# Side-chain swaps in a nanobody against LptA

The target is the lipopolysaccharide export system protein LptA from Chromatiaceae.

Target sequence: MLTVTVMPITLALESDQYQPMYVEADAAELDEKQMTSLYIGHVEVTQGSLFIQADEVLVHHKPDRRAEKIIAIGQPVRYRQQLDDDPEEVKGRALRMEYEADREELTLIDEAVLIQGEDRFASDRIVYNRITDRVTAGSSAQGRERVKIRIEPESEPNPESESQPASTQ

Starting nanobody, numbered sequentially along the chain: QLQLVESGGGLVQAGGSLRLSCTASGSILFAGWFRQGPGKEREFVASISWNGDITYYVDSVKGRFTISRDNAKNTLYLQMNSLKSEDTAVYYCAASNILFLLGYDHWGKGTRVTVSS

The predicted pose of the binder on its target:
């Protein structure tokens, strides 16, 4: 049996926004003067625990090339990310997603759904702040639709009912 | 595997100049300089576009530092003029040769710059 004890310390010391951002896409259009990168077609973005799947992604980046703002469009855009030092994963989907890196704030727009643990939020507009772990939806997020919320009253016995882990081929 | 080696650091009096070099083992696309002062987090200093036309600087060095590159030699430069004690740091070269990556995935080991008053 081979045991490799390598880098748990490195992962615990760096937040997602300081990791390199890797993108897969059919095409890319880079504008170094405006500090933007546009990715088109089957786009997948990975940065640490951050994962975005979309049809198009526009990244505004800083002079040091860290992402500042990410705008994604899809049918749907899918998002997932962990909090720093927290195994809980937040998942989301919408037709449009905007992420502000410095504020660590996610905005889901049109057919928006956010899943935080076992809680599910649905609206035309949802704002999730990763620093405060707060969700704002509906008119509080400047949306036009009423918020639909599903809170699971007893979920300790079997939390796996929504996930499908067997599809990595 | 891209390797980056910095050189040109040393001890210099305030008001003096140094020129740092970073030689890469292969072609680079995105490149920049970072620094880490004593007890501080690593901070961005300057970046340069592939063809050299576009440069960015942190405000504290603007007008004093000049980034440049020579793609034929796979080398990145940082000309540092009018040095101040707060410029004392280990200076790191950072680069990527991957078009579909934002940020930098290769870093040099650094070269120390000490500015004495």
């Amino acid at each position: 049996m081979l045991t490799v004890t390598v880098m748990p310390i490195t992962l615990a010391l760096e937040s997602d926004q300081y990791q390199p951002m890797y993108v897969e896409a059919d095409a890319a259009e880079l504008d170094e003067k405006q500090m933007t990168s546009l990715y088109i077609g089957h786009v997948e973005v990975t940065q640490g625990s951050l994962f975005i799947q979309a049809d198009e992604v526009l990244v505004h980046h800083k002079p040091d090339r860290r992402a500042e703002k990410i705008i994604a469009i899809g049918q749907p855009v899918r998002y997932r990310q962990q909090l720093d030092d927290d195994p809980e994963e937040v998942k989301g989907r919408a037709l449009r997603m905007e992420y502000e890196a410095d504020r660590e704030e996610l905005t889901l727009i049109d057919e928006a759904v956010l899943i935080q643990g076992e809680d599910r939020f649905a609206s035309d507009r949802i704002v999730y702040n990763r620093i405060t772990d707060r969700v704002t939806a509906g008119s509080s997020a400047q949306g036009r639709e009423r918020v639909k919320i599903r809170i699971e009253p007893e979920s300790e016995p079997n939390p796996e009912s929504e996930s499908q882990p067997a599809s990595t081929q | 595997q891209l390797q980056l080696v910095e050189s040109g650091g040393g001890l210099v009096q305030a008001g003096g100049s140094l020129r740092l070099s970073c030689t890469a083992s292969g072609s680079i696309l995105f490149a920049g300089w970072f620094r880490q002062g004593p007890g501080k987090e690593r901070e961005f200093v300057a970046s340069i576009s592939w063809n050299g036309d576009i440069t960015y600087y942190v405000d504290s060095v603007k007008g004093r530092f000049t980034i440049s590159r020579d793609n034929a030699k796979n080398t990145l430069y940082l000309q540092m003029n009018s040095l101040k004690s707060e410029d004392t740091a280990v200076y790191y070269c950072a680069a990527s040769n991957i078009l579909f990556l934002l940020g930098y995935d290769h870093w040099g080991k650094g070269t120390r710059v000490t500015v004495s008053s």

Every structure here is computed, as is every verdict on whether a swap strengthens, weakens or preserves binding; nothing is measured.

## Y56I

Computed binding goes down with Y56I. The binder's Y56 hydrogen-bonds to the backbone of target loop residues E32 and K33 and rests against M35 and P63. Isoleucine has neither the hydroxyl nor the reach for those bonds, but the variant has no reliable pose, so the cause is uncertain. The starting design remains the current lead.

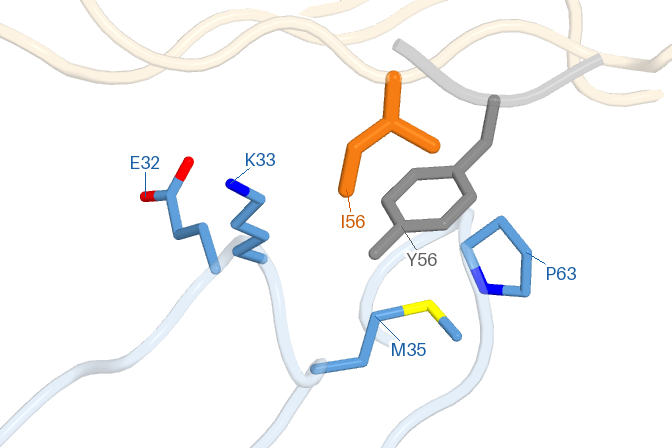
Y56I, with the old side chain in gray, the new one in orange and target E32, K33, M35 and P63 in blue. Throughout, dashed lines are the polar contacts of just the one model drawn; some don't hold up in repeat predictions, and the text doesn't count them.

## Y104F

Y104F leaves computed binding about the same and is not carried forward. The binder's tyrosine lies against target D64 and R65, while phenylalanine keeps only R65. In this setting, the hydroxyl seems to contribute little.

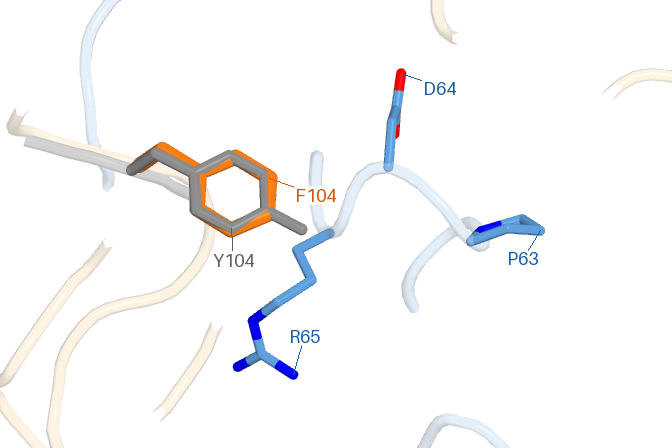
Y104F beside target P63, D64 and R65.

## F30L

The F30L variant is a poorer predicted binder. F30, in the nanobody's first binding loop, sits against target L30 and R65. A flat ring can cover both a leucine and part of an arginine, which a smaller, branched side chain may do less well, though there is no dependable model of the variant to confirm it.

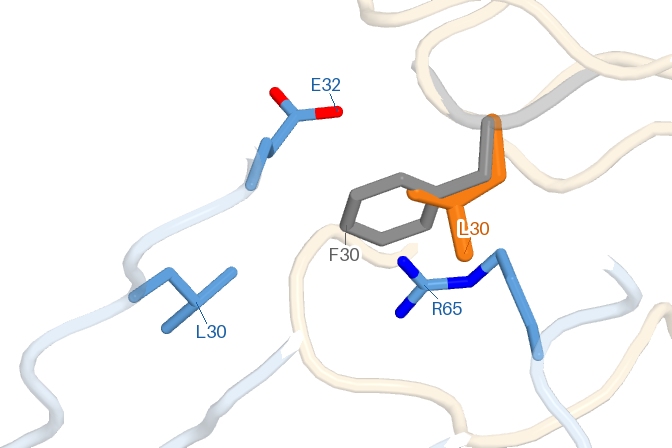
F30L overlaid on the current lead's pose, near target L30, E32 and R65.

## L101S + G103E + Y104K

With L101S + G103E + Y104K, computed binding goes down sharply. All three sit in the binder's third loop: L101 touches target P20 and Y22, the backbones of L101 and G103 hydrogen-bond to R65, and Y104 leans on D64 and R65. The variant cannot be placed with confidence. Lost nonpolar surface and crowding at the glycine are both plausible causes.

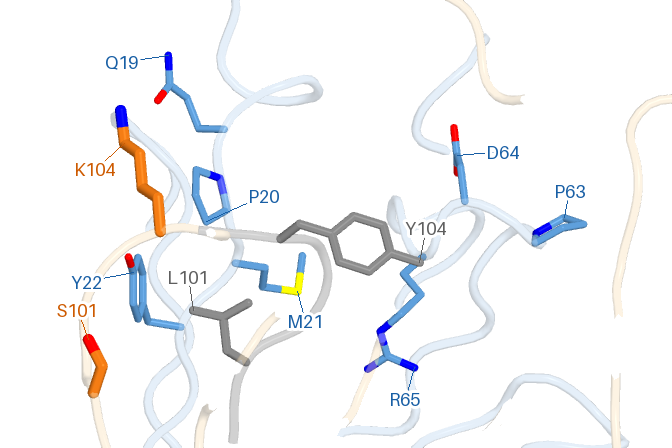
L101S and Y104K overlaid on the current lead's pose, with target Q19 to Y22 and P63 to R65.

## S49Y

S49Y makes a poorer predicted binder. The binder's serine only grazes target E32, so there is little contact to lose. A tyrosine may be too bulky beside this target loop, but without a trustworthy pose the contacts do not settle it.

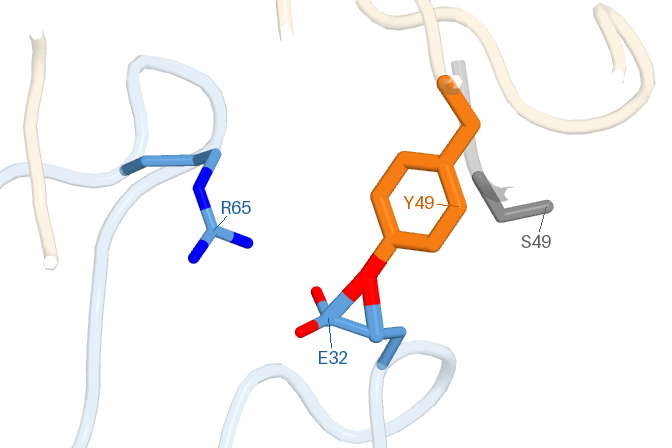
S49Y near target E32 and R65.

## L29A + D53G + L99P + F100L

Computed binding goes down for L29A + D53G + L99P + F100L. The binder's L29 and D53 make no persistent target contact. L99 meets target L30, and F100 pairs its backbone with V23 while its ring lies among V23, A27, A28 and Y39. Proline could distort the loop and leucine could cover less surface, but the pose is uncertain and no swap is isolated.

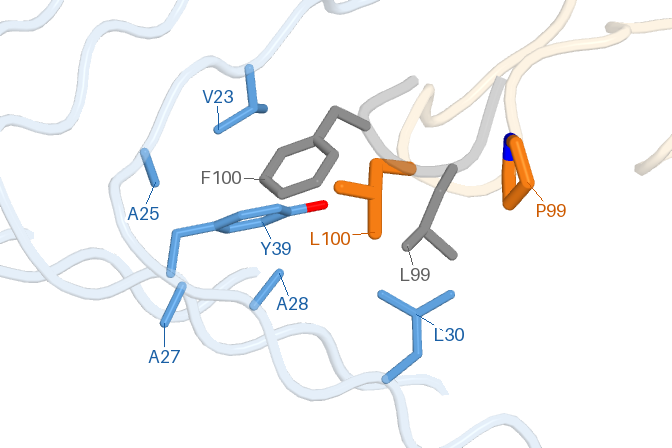
F100L and L99P with target V23, A27, A28, L30 and Y39.

## F30Y + S47D + L102P + G103S

F30Y + S47D + L102P + G103S gives a far poorer predicted binder, with no settled pose. In the current lead, F30 touches target L30 and R65, S47 bonds to the P63 backbone, and L102 and G103 pair their backbones with M21 and R65. L102 also contacts M21, V59 and H61. Proline lacks an amide hydrogen to donate, making L102P a natural suspect, although every swap here alters a contact residue.

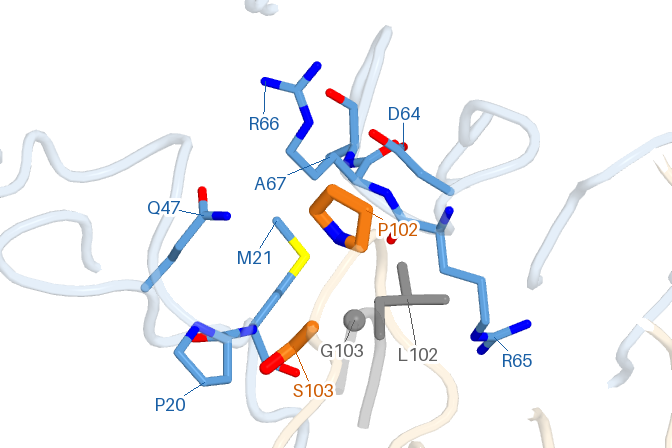
L102P and G103S superposed on the current lead's pose, near target P20, M21, D64 and R65.

## S47N + Y56W + L99D + G103M

Computed binding drops steeply with S47N + Y56W + L99D + G103M. The binder's S47, Y56 and G103 all hydrogen-bond to target loop backbone, and larger replacements may spoil that close fit. L99D also puts a charge where leucine meets the nonpolar target L30. These remain inferences, since no convincing complex emerges.

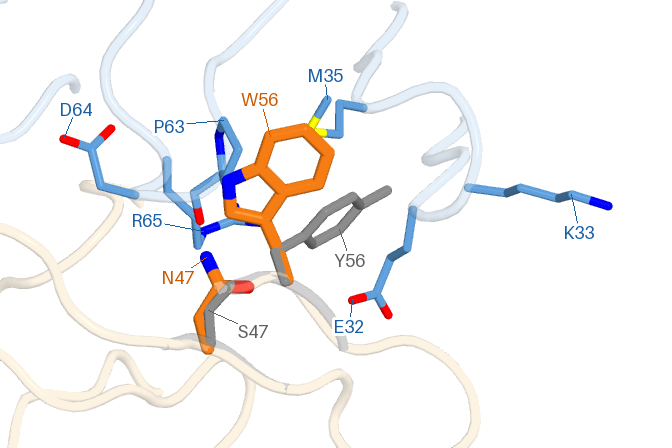
Y56W and S47N superposed on the current lead's pose, with target E32, K33, M35 and P63.

## I54V + Y56L + I98Q

Computed binding goes up with I54V + Y56L + I98Q, and this variant becomes the current lead. V54 keeps the contacts with target E32 and K33. L56 holds M35 but gives up P63 and the tyrosine's hydrogen bonds, while Q98 brushes target Y22, where isoleucine has no lasting contact.

Elsewhere, binder F44 loses target D64, S47 loses its bond to P63, and L99 loosens from L30. The contacts are mostly losses and do not explain the gain.

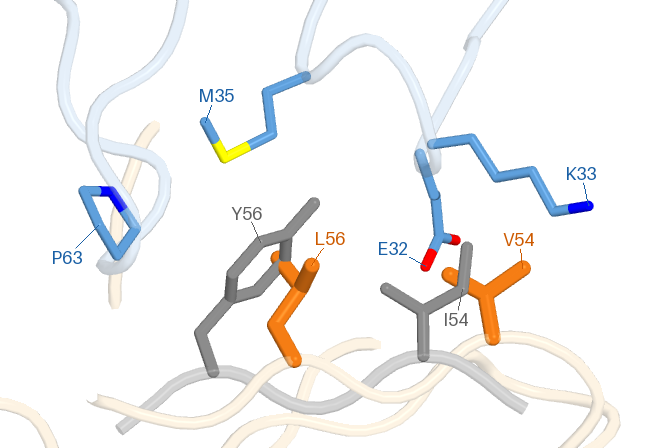
Y56L and I54V against target E32, K33, M35 and P63.

## S49R + F100W + L101I

The S49R + F100W + L101I variant is a far poorer predicted binder. In the current lead, S49 skims target E32, F100 now lies against V23 and E24, and L101 covers P20 and Y22. Extra bulk at 49 or 100, or branching near the backbone at 101, could upset this arrangement, but the variant's placement is too uncertain to tell.

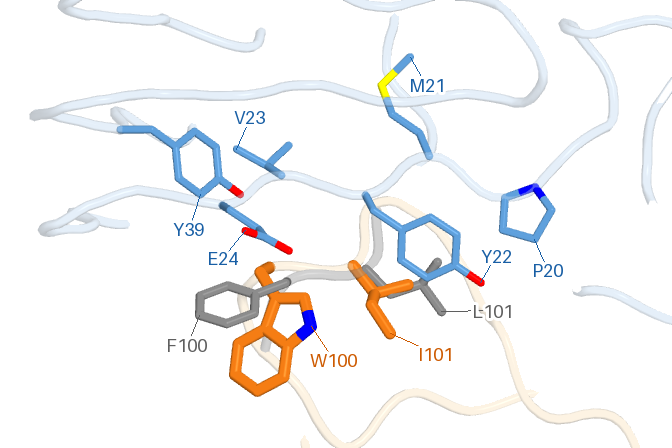
F100W and L101I beside target P20 to E24 and Y39.

## Y104F alongside V54, L56 and Q98

On this background, Y104F sends computed binding down. Both rings contact target D64 and R65, so the contacts offer no explanation. The same swap is neutral in the starting design, which suggests that the hydroxyl's value depends on the rest of the binder.

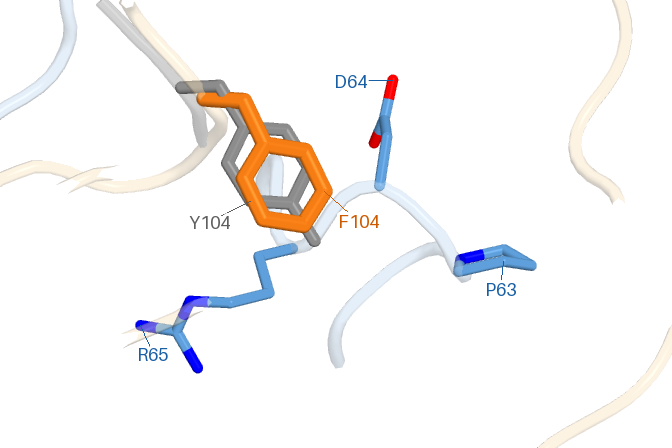
Y104F next to target P63, D64 and R65.

## L99V + F100Y + Y104P

L99V + F100Y + Y104P takes computed binding far down and leaves no reliable pose. The binder's L99 is only just in reach of target L30, whereas F100 engages V23 and E24, and Y104 engages D64 and R65. Proline at 104 removes an aromatic ring and constrains the backbone, a plausible cost that cannot be separated from the other swaps.

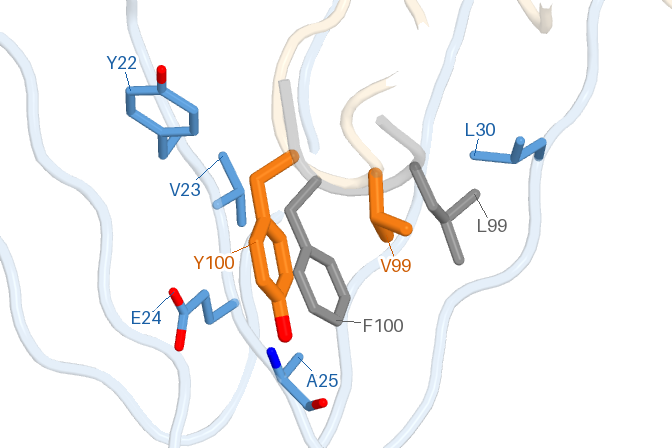
F100Y and L99V overlaid on the current lead's pose, with target Y22 to A25 and L30.

## F100L

F100L alone yields a far poorer predicted binder. The binder's F100 pairs with the backbone of target V23 and sets its ring against V23 and E24. Leucine could in principle keep that backbone bond, yet the variant finds no clear pose. This particular lead may rely on the ring to seat its third loop.

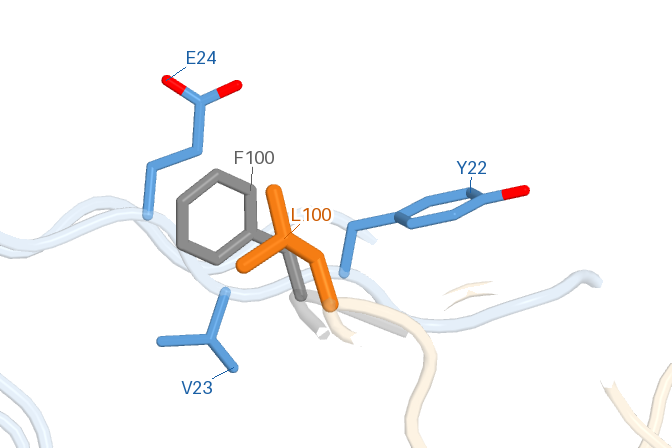
F100L near target Y22, V23 and E24.

## F30Y + V54N + L56Y + D105S

Computed binding goes down a long way with F30Y + V54N + L56Y + D105S. Beforehand, binder F30 contacts target L30 and R65, V54 contacts E32 and K33, and L56 contacts M35, while D105 has no steady partner. Added polarity at 30 and 54 may be unwelcome. With no credible pose, it is unclear whether the restored Y56 recovers its hydrogen bonds.

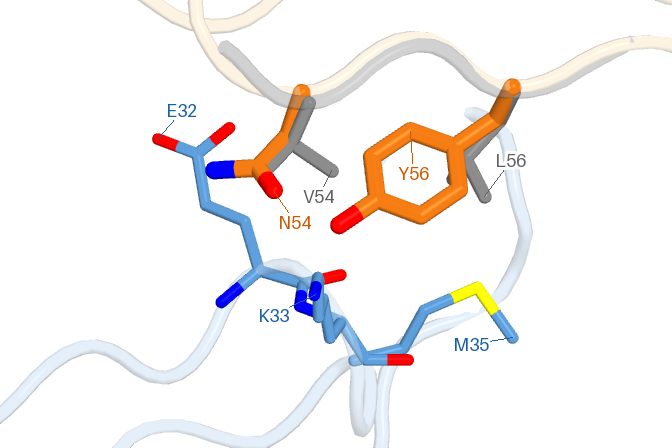
L56Y and V54N superposed on the current lead's pose, beside target E32, K33 and M35.

## W50P + L56Y + S96T + Y104F

W50P + L56Y + S96T + Y104F gives a better predicted binder, which becomes the current lead. Y56 again bonds to the backbone of target E32 and K33 and adds P63 to its M35 contact. P50 gives up tryptophan's faint touch on E32, position 96 has no steady contact either way, and F104 keeps R65 but not D64.

Around them, binder F30 gains target E32, F44 regains D64 and S47 bonds to P63 again, while L102 loses a contact with V23. A better grip on the two target loops is a reasonable reading, though no single swap can take the credit.

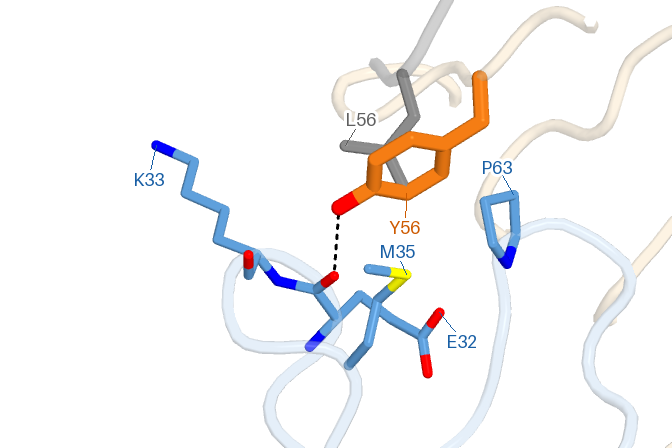
L56Y among target E32, K33, M35 and P63.

## F100L alongside P50, Y56, T96 and F104

With F100L on this background, computed binding goes up, and the variant becomes the current lead. Before the swap, binder F100 pairs with the backbone of target V23 and touches A28 and Y39. L100 instead lies against Y39 and hydrogen-bonds to it through its own backbone.

The identical swap is very costly in the previous lead. Perhaps the restored contacts around Y56 and S47 hold the nanobody well enough for its third loop to settle differently.

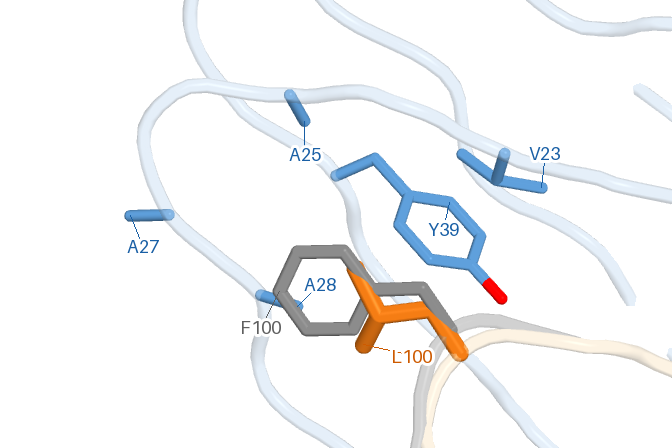
F100L with target V23, A25, A27, A28 and Y39.

## Y56L + L100W + L101I

Y56L + L100W + L101I makes a far poorer predicted binder. L56 still touches target M35 and P63 but loses the bonds to E32 and K33. W100 trades Y39 for a backbone pairing with V23, and I101 keeps Y22 and the R65 bond but loses P20. Binder Q98 also comes away from target Y22. Recovering the V23 bond apparently cannot offset these scattered losses.

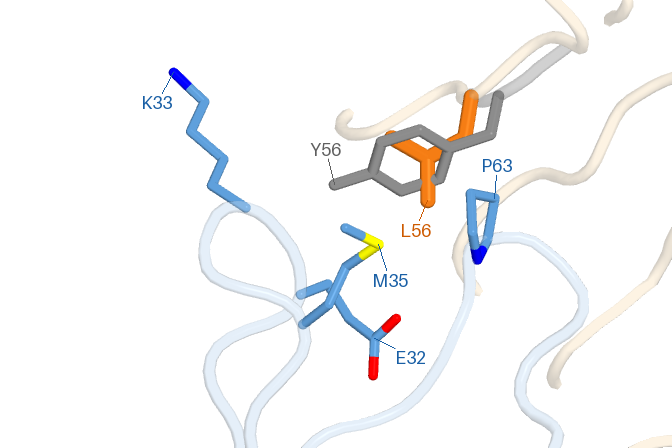
Y56L beside target E32, K33, M35 and P63.

## F30Y + V54N + L99P + F104Y

Computed binding goes down with F30Y + V54N + L99P + F104Y, so the current lead stands. Y30 and N54 each gain a hydrogen bond to target E32, and Y104 keeps R65. However, N54 loses valine's packing against E32 and K33, P99 hardly reaches target L30, and binder Y56 loses its bond to K33. Bonds to a glutamate compete with water and may not repay what is lost.

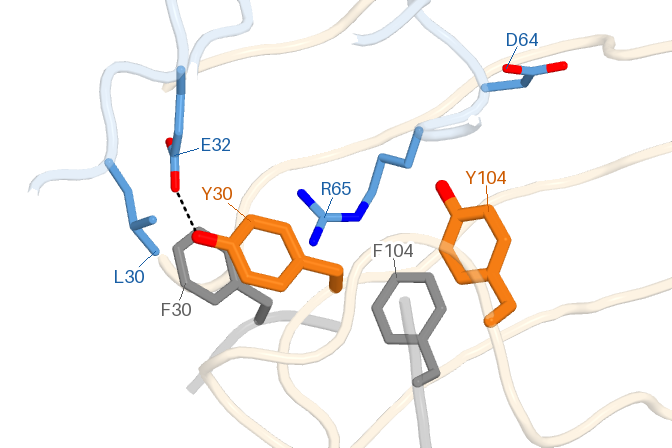
F30Y and F104Y near target L30, E32, D64 and R65.

## W50P + I54V + S96T + I98Q + F100L + Y104F

The best design overall carries these six swaps, with Y56 restored. It is a far better predicted binder than the starting nanobody, and its interface is modelled with confidence.

Final sequence: QLQLVESGGGLVQAGGSLRLSCTASGSILFAGWFRQGPGKEREFVASISPNGDVTYYVDSVKGRFTISRDNAKNTLYLQMNSLKSEDTAVYYCAATNQLLLLGFDHWGKGTRVTVSS

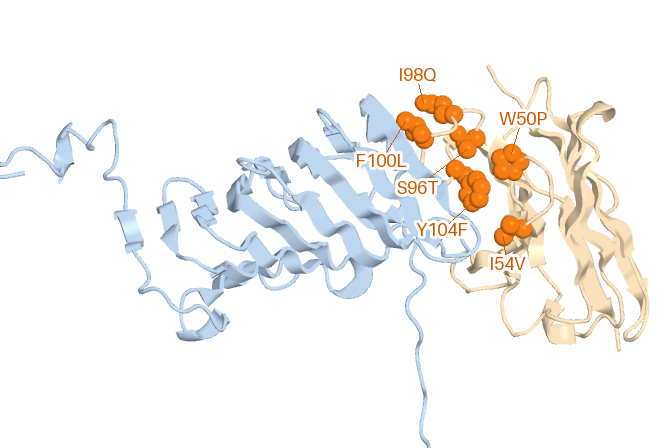
The whole final complex, with the target in pale blue, the binder in pale orange and side chains that differ from the start as orange spheres.

## What LptA wants from a binder

The predictions favor a third loop that combines backbone hydrogen bonds with medium-sized nonpolar side chains. Binder L99 meets target L30, L100 meets Y39, L101 covers P20 and Y22, and L102 reaches M21, V59 and H61. The backbone at 101 to 103 bonds to target M21 and R65, with glycine retained at 103. Position 100 prefers leucine or phenylalanine according to background, and 104 carries an aromatic ring against R65.

At the target loops, they favor binder F30 against E32 and R65, and a compact nonpolar residue at 54 against E32 and K33. Binder F34, F44 and S47 hold the P63 and D64 region. Tyrosine at 56 bridges both loops, although leucine serves in one improved combination.

The predictions disfavor bulky residues at binder position 49, tryptophan at 100, proline or added charge from 99 to 104, and more polar residues at 30 and 54. Most of that evidence comes from combined swaps, so it is provisional. Even a single swap can reverse its predicted effect, and is worth retesting when the rest of the binder changes.